Student: The target is an addiction module toxin of the RelE/StbE family from Actinomycetota, or possibly one domain of it: MGLLKEVIRLVVRNDEESLAELRRRHRMHELKGNWAGAKECHVANLGDWLCVWQVSDNLAIFLRTGTPDEIFR

The starting binder is a nanobody, numbered sequentially along its chain: QVQLVESGGGLVQPGGSLRLSCAASGFTSSPDFLYWVRQAPGKGPEWLSHMDVDDGDTKYTDSVKGRFTISRDNAKNTLYLQMNSLKPDDTAVYYCVAVVVDGKIILYWGQGTQVTVSS

Predicted starting complex, target first:
Amino acid sequence: MGLLKEVIRLVVRNDEESLAELRRRHRMHELKGNWAGAKECHVANLGDWLCVWQVSDNLAIFLRTGTPDEIFR
Amino acid sequence: QVQLVESGGGLVQPGGSLRLSCAASGFTSSPDFLYWVRQAPGKGPEWLSHMDVDDGDTKYTDSVKGRFTISRDNAKNTLYLQMNSLKPDDTAVYYCVAVVVDGKIILYWGQGTQVTVSS
Repeated sequence: MGLLKEVIRLVVRNDEESLAELRRRHRMHELKGNWAGAKECHVANLGDWLCVWQVSDNLAIFLRTGTPDEIFR
Repeated sequence: QVQLVESGGGLVQPGGSLRLSCAASGFTSSPDFLYWVRQAPGKGPEWLSHMDVDDGDTKYTDSVKGRFTISRDNAKNTLYLQMNSLKPDDTAVYYCVAVVVDGKIILYWGQGTQVTVSS
């Protein structure tokens, strides 16, 4: 129940420690193509529940959550 | 049910100051994050600042860092943006945005308040 909120807190905090945790525990990476400049991570260890955002001047914005079909469709 | 109402905009000379307010009502629980966003004529929205409601952490975009200050009065459910050293380029409609994380991400937008910086 708190998994998404914990992930979003890390995304919004956007400091070195939070980004390291997103990479290690949530497989964070940069998106390419039509979504270039945005980032994504996996909310849970298993499944296809994603969180997508972009960063402008240290601010996380335009957050989406859902399956790949829900986000990228 | 949920409402965000911005106020405090107006006409101000360059170098001047304004304080914007955003009164929140209708939330069943406190929002998780609060933002200020502005939109100038003919431009896309610019996200200026946010606050994490839980721990009070704040961040600012480079264009306003050092000039604008986001703050909150929890007792009154009111978010503020103190704007100092205003420039003509700061002319825009300013919106507050509340972010609620509840199994999904939900954004609530206010209707905006106009700020005009002009001689």

Where do they meet?

Tutor: On the target, a helix offers hydrophobic Leu4, Ile8 and Val12 beside positively charged Lys5, Arg9 and Arg13. The site also includes strand residues from Leu59 to Phe62, along with Thr65, and loop residues such as Trp49, Asp57 and Asn58. All structures and binding outcomes here are computer predictions, not laboratory measurements. We compare each variant with the baseline, the best design so far.

Student: The binder's Val101, in CDR3, rests against the target's Leu4, Lys5 and Ile8. Tell me if V101Q compromises binding.

Tutor: Yes, predicted binding is severely compromised, and no reliable pose emerges. A polar amide probably suits this greasy patch poorly.

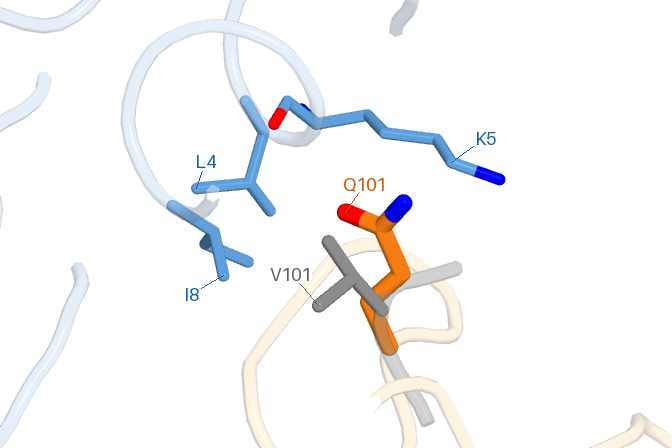
V101Q beside the target's Leu4, Lys5 and Ile8, with the old side chain gray, the new one orange and target residues blue. Here and below, any dashes link polar atoms that lie close in one sampled model; only those that persist from model to model count as bonds in the text.

Student: Lys104 in CDR3 only grazes the target's Leu4 and Thr65. Would the K104D variant bind less well than the baseline?

Tutor: No, it is predicted to bind about as well, so the baseline stays. Asp104 makes a hydrogen bond to the target's Thr65, which may only repay the cost of shedding water.

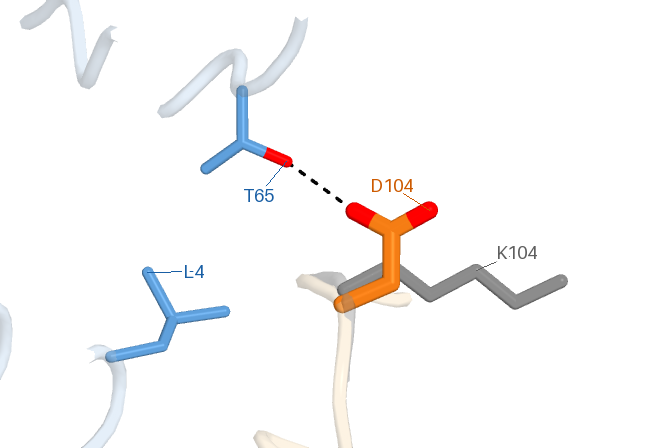
K104D with the target's Leu4 and Thr65.

Student: Asp32 in CDR1 and Asp52 in CDR2 form salt bridges with the target's Lys5 and Arg9, respectively. Gly103 in CDR3 brushes its Leu4 and Trp49. Does combining D32Q, D52N and G103M improve binding?

Tutor: No, it makes predicted binding far worse, with no dependable pose. Neutral amides cannot form salt bridges, a plausible cause, but losing glycine's flexibility could also matter.

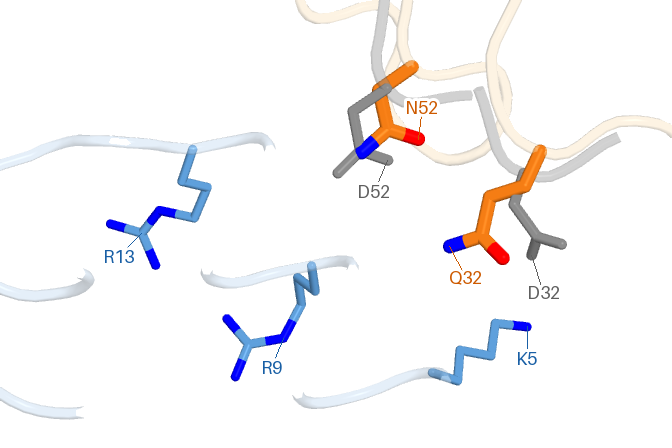
D32Q and D52N with the target's Lys5, Arg9 and Arg13.

Student: The binder's own Asp57, in CDR2, has no steady contact with the target. Tell me if D57Y compromises binding.

Tutor: No, modelled binding is intact but no better, so the edit is dropped. Tyr57 lies against the target's Arg13. Elsewhere, the binder's Tyr35, Asp55 and Lys59 gain contacts with the target's Leu59, Arg9 and Asn58, respectively. More contacts need not mean a better design.

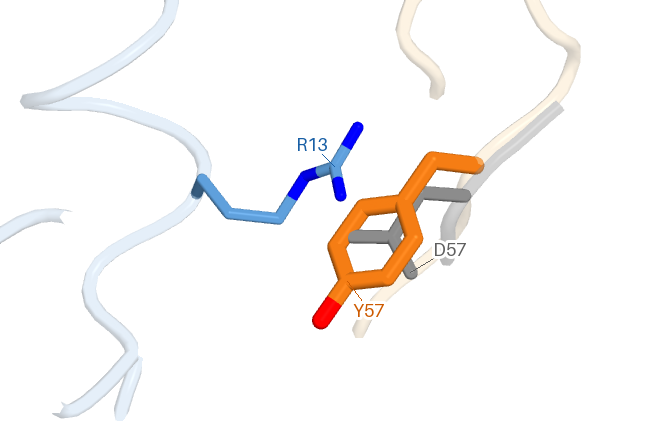
D57Y with the target's Arg13.

Student: Back to the binder's Lys104, at the fringe of the target's Leu4 and Thr65. Would the K104L variant bind less well?

Tutor: Yes, less well, by the prediction. Leu104 only skims the target's Leu4. The contacts explain little, though this edge position may prefer a polar side chain, since lysine and aspartate both serve.

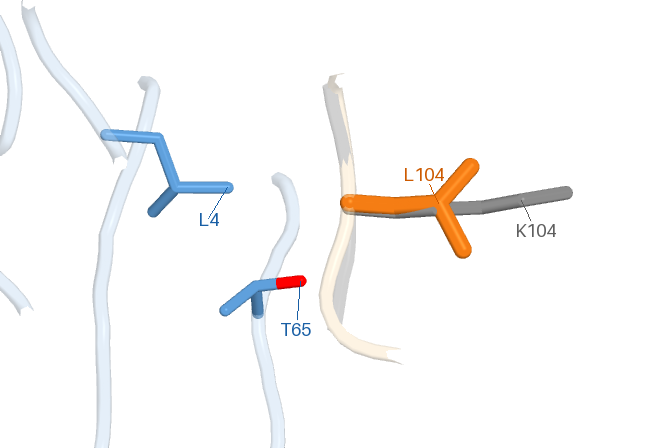
K104L with the target's Leu4 and Thr65.

Student: Tyr35 in CDR1 hydrogen-bonds to the backbone of the target's Ala60. Does Y35M improve binding?

Tutor: No, computed binding is much worse, and the pose is uncertain. Methionine has neither the hydroxyl nor the rigid ring that positions it, so an anchor to the target's strand is probably lost.

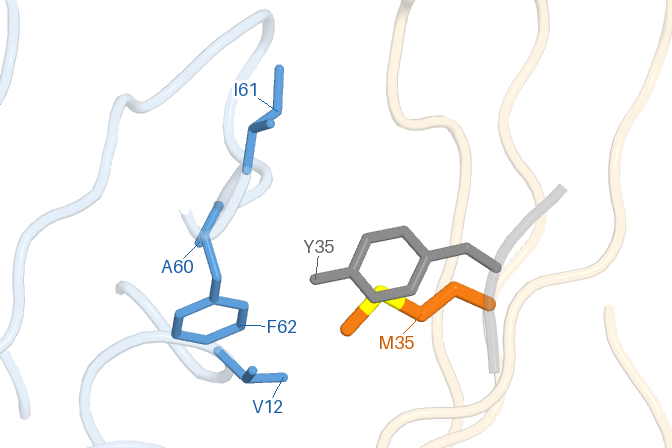
Y35M with the target's Val12, Ala60, Ile61 and Phe62.

Student: The binder's Asp32 pairs with the target's Lys5. Phe33 in CDR1 covers the target's Ile8, Arg9 and Val12, and Ile105 in CDR3 meets its Ile8, Leu63 and Thr65. Tell me if D32E, F33L and I105H together compromise binding.

Tutor: Yes, binding is predicted to weaken. Glu32 keeps the salt bridge, and Leu33 touches the target's Ile8, Val12 and Phe62, but His105 has no steady partner. The binder's Asp55 also loses its salt bridge to the target's Arg13. Lost hydrophobic packing at 105 is a reasonable suspect, though the edit isn't tested alone.

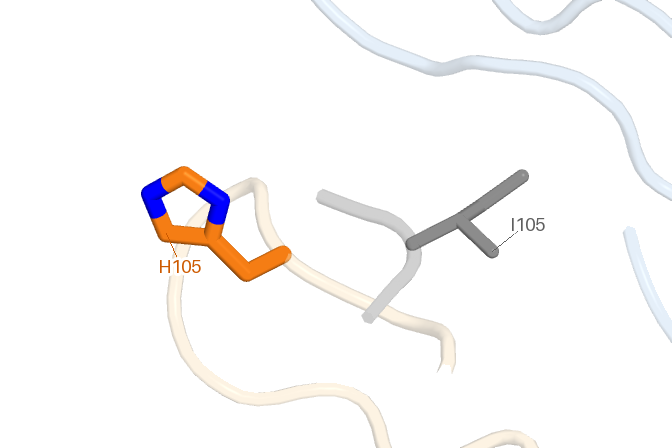
I105H, with the old binder laid onto the new pose and no target residue near enough to draw.

Student: In CDR2, Asp52 and Asp54 both form salt bridges with the target's Arg9. Lys59 hydrogen-bonds to the backbone of the target's Arg13 and leans on that residue and Asn58. Would a variant with D52F, D54Y and K59T bind less well?

Tutor: Yes, it is expected to bind far less well, and it has no trustworthy pose. Two acids give way to bulky rings, and threonine is probably too short for lysine's hydrogen bond. Any of these could contribute.

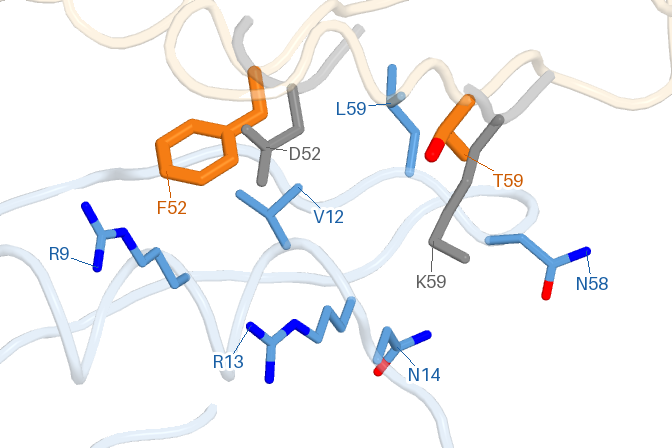
K59T and D52F with the target's Arg9, Val12, Arg13, Asn14, Asn58 and Leu59.

Student: The binder's Asp32, Tyr35 and Asp52 hold the target's Lys5, Ala60 backbone and Arg9, respectively. Does combining D32Y, Y35F and D52Y improve binding?

Tutor: No, predicted binding falls sharply, with no convincing pose. Two charges and the hydrogen-bonding hydroxyl vanish together, and aromatic bulk apparently can't stand in for them all.

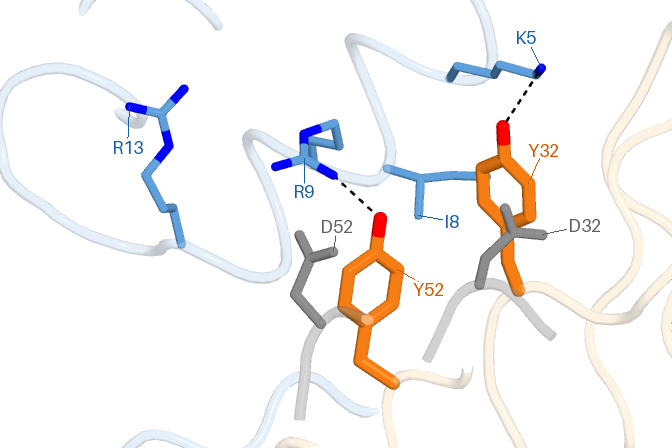
D32Y and D52Y with the target's Lys5, Ile8, Arg9 and Arg13.

Student: The binder's Lys59 reaches the target's Arg13 backbone and Asn58. Tell me if K59H by itself compromises binding.

Tutor: Yes, heavily in the prediction, and no pose stands out. Histidine is shorter, stiffer and mostly uncharged, so I infer that this spot needs lysine's long reach and charged tip.

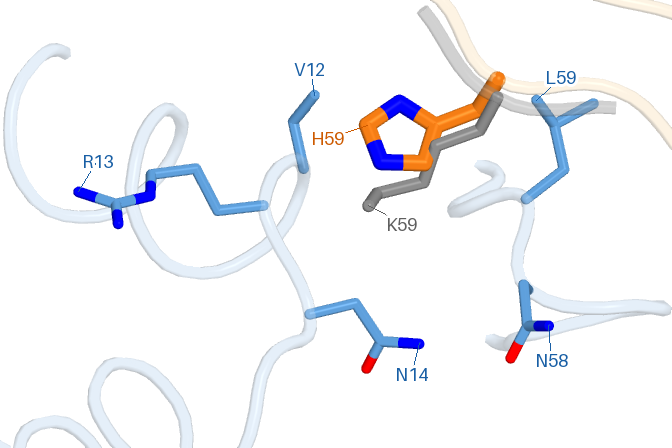
K59H with the target's Val12, Arg13, Asn14, Asn58 and Leu59.

Student: The binder's Phe33 sits on the target's Ile8, Arg9 and Val12, while Asp54 pairs with that Arg9 and Lys59 holds the Arg13 backbone. Would a variant with F33L, D54N and K59Q bind less well?

Tutor: Yes, modelled binding is weaker, and the pose is unreliable. Given the histidine result, I suspect the loss of Lys59, but these edits can't be separated.

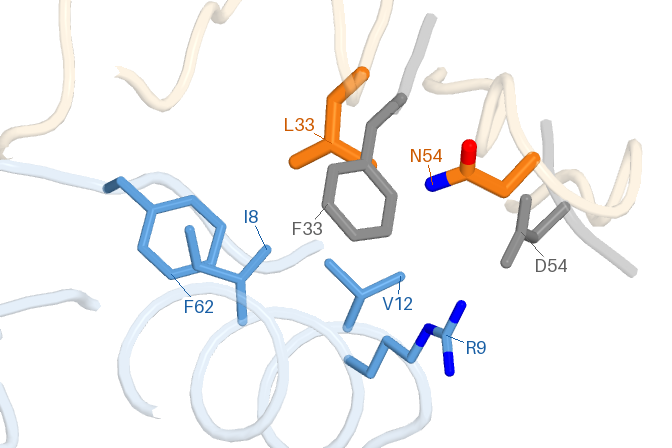
F33L and D54N with the target's Ile8, Arg9, Val12 and Phe62.

Student: The binder's Ile105 contacts the target's Ile8, Leu63 and Thr65. Does I105L improve binding?

Tutor: Yes, predicted binding improves, and this becomes the baseline. Leu105 keeps those partners and adds the target's Arg64, while the binder's Asp32 settles against the target's Lys5. Leucine is similarly hydrophobic but branches farther from the backbone, which may fit this surface better.

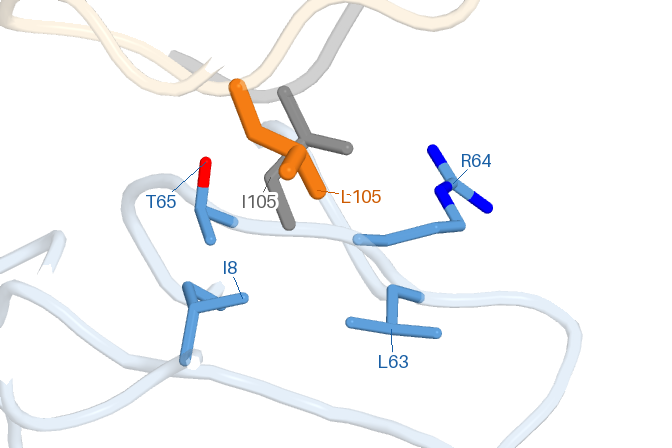
I105L with the target's Ile8, Leu63, Arg64 and Thr65.

Student: His50 in CDR2 lies against the target's Val12 and Leu59. Tell me if H50M compromises binding.

Tutor: It doesn't; it strengthens predicted binding, so H50M joins I105L in the baseline. Met50 touches only the target's Val12, so extra contacts aren't the explanation. A flexible, nonpolar side chain may be easier to bury there than a polar ring.

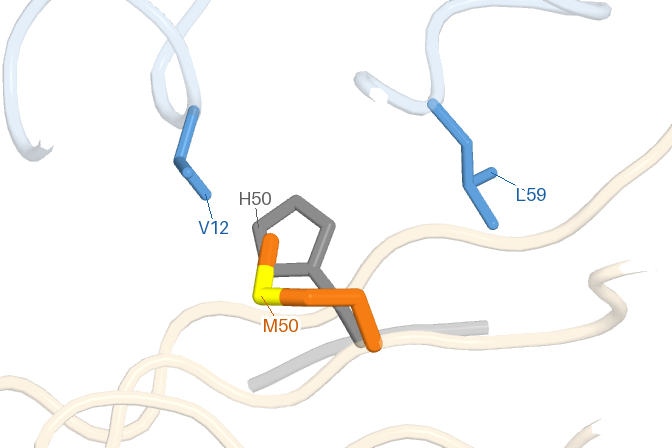
H50M with the target's Val12 and Leu59.

Student: The binder's Asp32 pairs with the target's Lys5, Lys59 holds its Arg13, and Val101 meets its Leu4, Lys5 and Ile8. Would a variant with D32R, K59F and V101L bind less well than this baseline?

Tutor: Yes, it is predicted to bind far less well. The pose shifts, leaving Arg32 on the target's Ile8, Phe59 on its Val12 and Leu101 on its Leu4 alone. The salt bridges from binder positions 32 and 52 disappear, as does the hydrogen bond from 59. Repulsion between Arg32 and the target's Lys5 may be part of the cause.

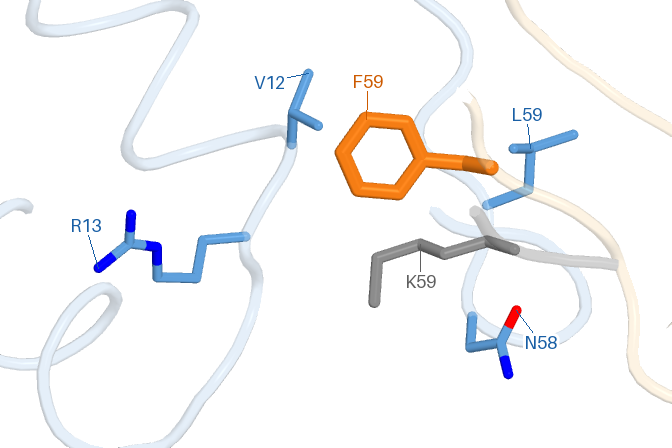
K59F with the target's Val12, Arg13, Asn58 and Leu59.

Student: The binder's Asp57 still lacks a steady partner. Does D57Y improve binding on the current baseline?

Tutor: No, the prediction is roughly neutral again, and the baseline stands. Tyr57 rests on the target's Arg13, and the binder's Asp52 gains a salt bridge to it, but the binder's Lys59 stops packing there. Those changes may offset each other.

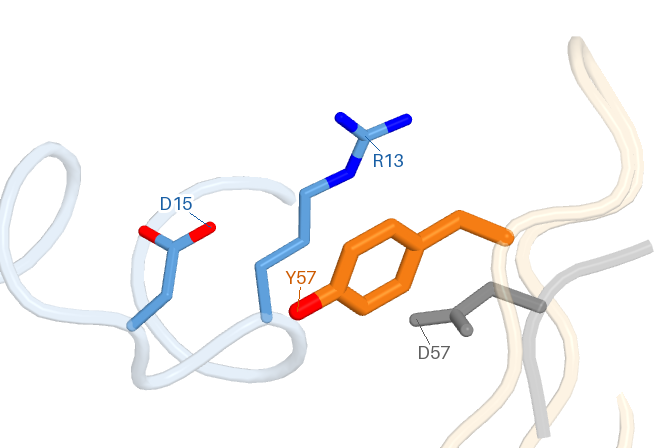
D57Y with the target's Arg13 and Asp15.

Student: The binder's Phe33 covers the target's Ile8, Arg9 and Val12. Asp54 now just rests against that Arg9, and Lys104 grazes the target's Leu4. Tell me if F33L, D54L and K104D together compromise binding.

Tutor: They don't; they strengthen predicted binding, and all three enter the baseline. Leu33 meets the target's Ile8, Val12 and Phe62, Leu54 stays against its Arg9, and Asp104 hydrogen-bonds to its Trp49 and Thr65. A few contacts go, including the binder's Val101 with the target's Ile8. Better hydrophobic fit and the new hydrogen bonds may both help, but no edit can take sole credit: K104D alone was neutral earlier, and F33L also appears in two weaker variants.

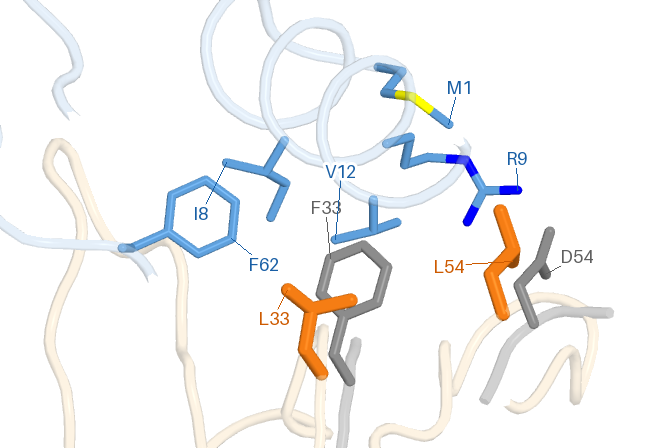
F33L and D54L with the target's Met1, Ile8, Arg9, Val12 and Phe62.

Student: Which design is best overall?

Tutor: The one carrying F33L, H50M, D54L, K104D and I105L. It has a confidently modelled interface and is predicted to bind far better than the start: QVQLVESGGGLVQPGGSLRLSCAASGFTSSPDLLYWVRQAPGKGPEWLSMMDVLDGDTKYTDSVKGRFTISRDNAKNTLYLQMNSLKPDDTAVYYCVAVVVDGDLILYWGQGTQVTVSS

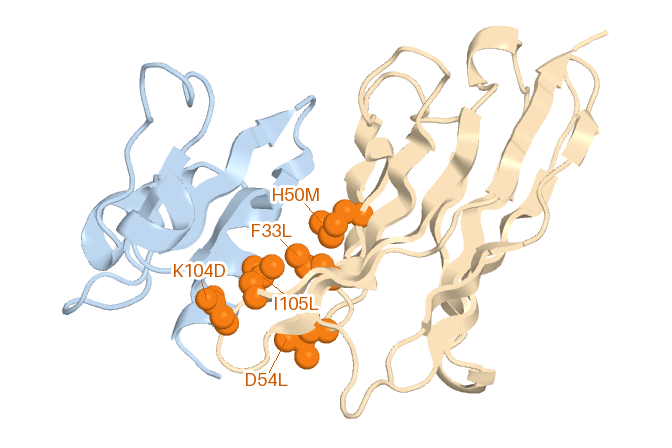
The final complex, with the target pale blue, the binder pale orange and side chains that differ from the start as orange spheres.

Student: So what does this target want from a binder?

Tutor: The predictions favor a hydrophobic center with well-placed polar anchors. The target's Leu4, Ile8, Val12 and Phe62 suit nonpolar partners, here the binder's Leu33, Met50, Val101 and Leu105, while framework Trp47 covers the target's Ile61.

Around that center, they favor acids at binder positions 32, 52 and 55, facing the target's Lys5 and Arg9, though those acids are never edited singly. The binder's Tyr35 and Lys59 look important for hydrogen bonds to the target's backbone at Ala60 and Arg13. Binder position 54 can take leucine, 104 suits a polar group near the target's Trp49 and Thr65, and 57 does equally well with aspartate or tyrosine.

The predictions argue against replacing the binder's Tyr35 or Lys59, stripping the negative charge from 32 and 52, putting leucine at 104, or placing polar side chains at 101 and, less certainly, 105.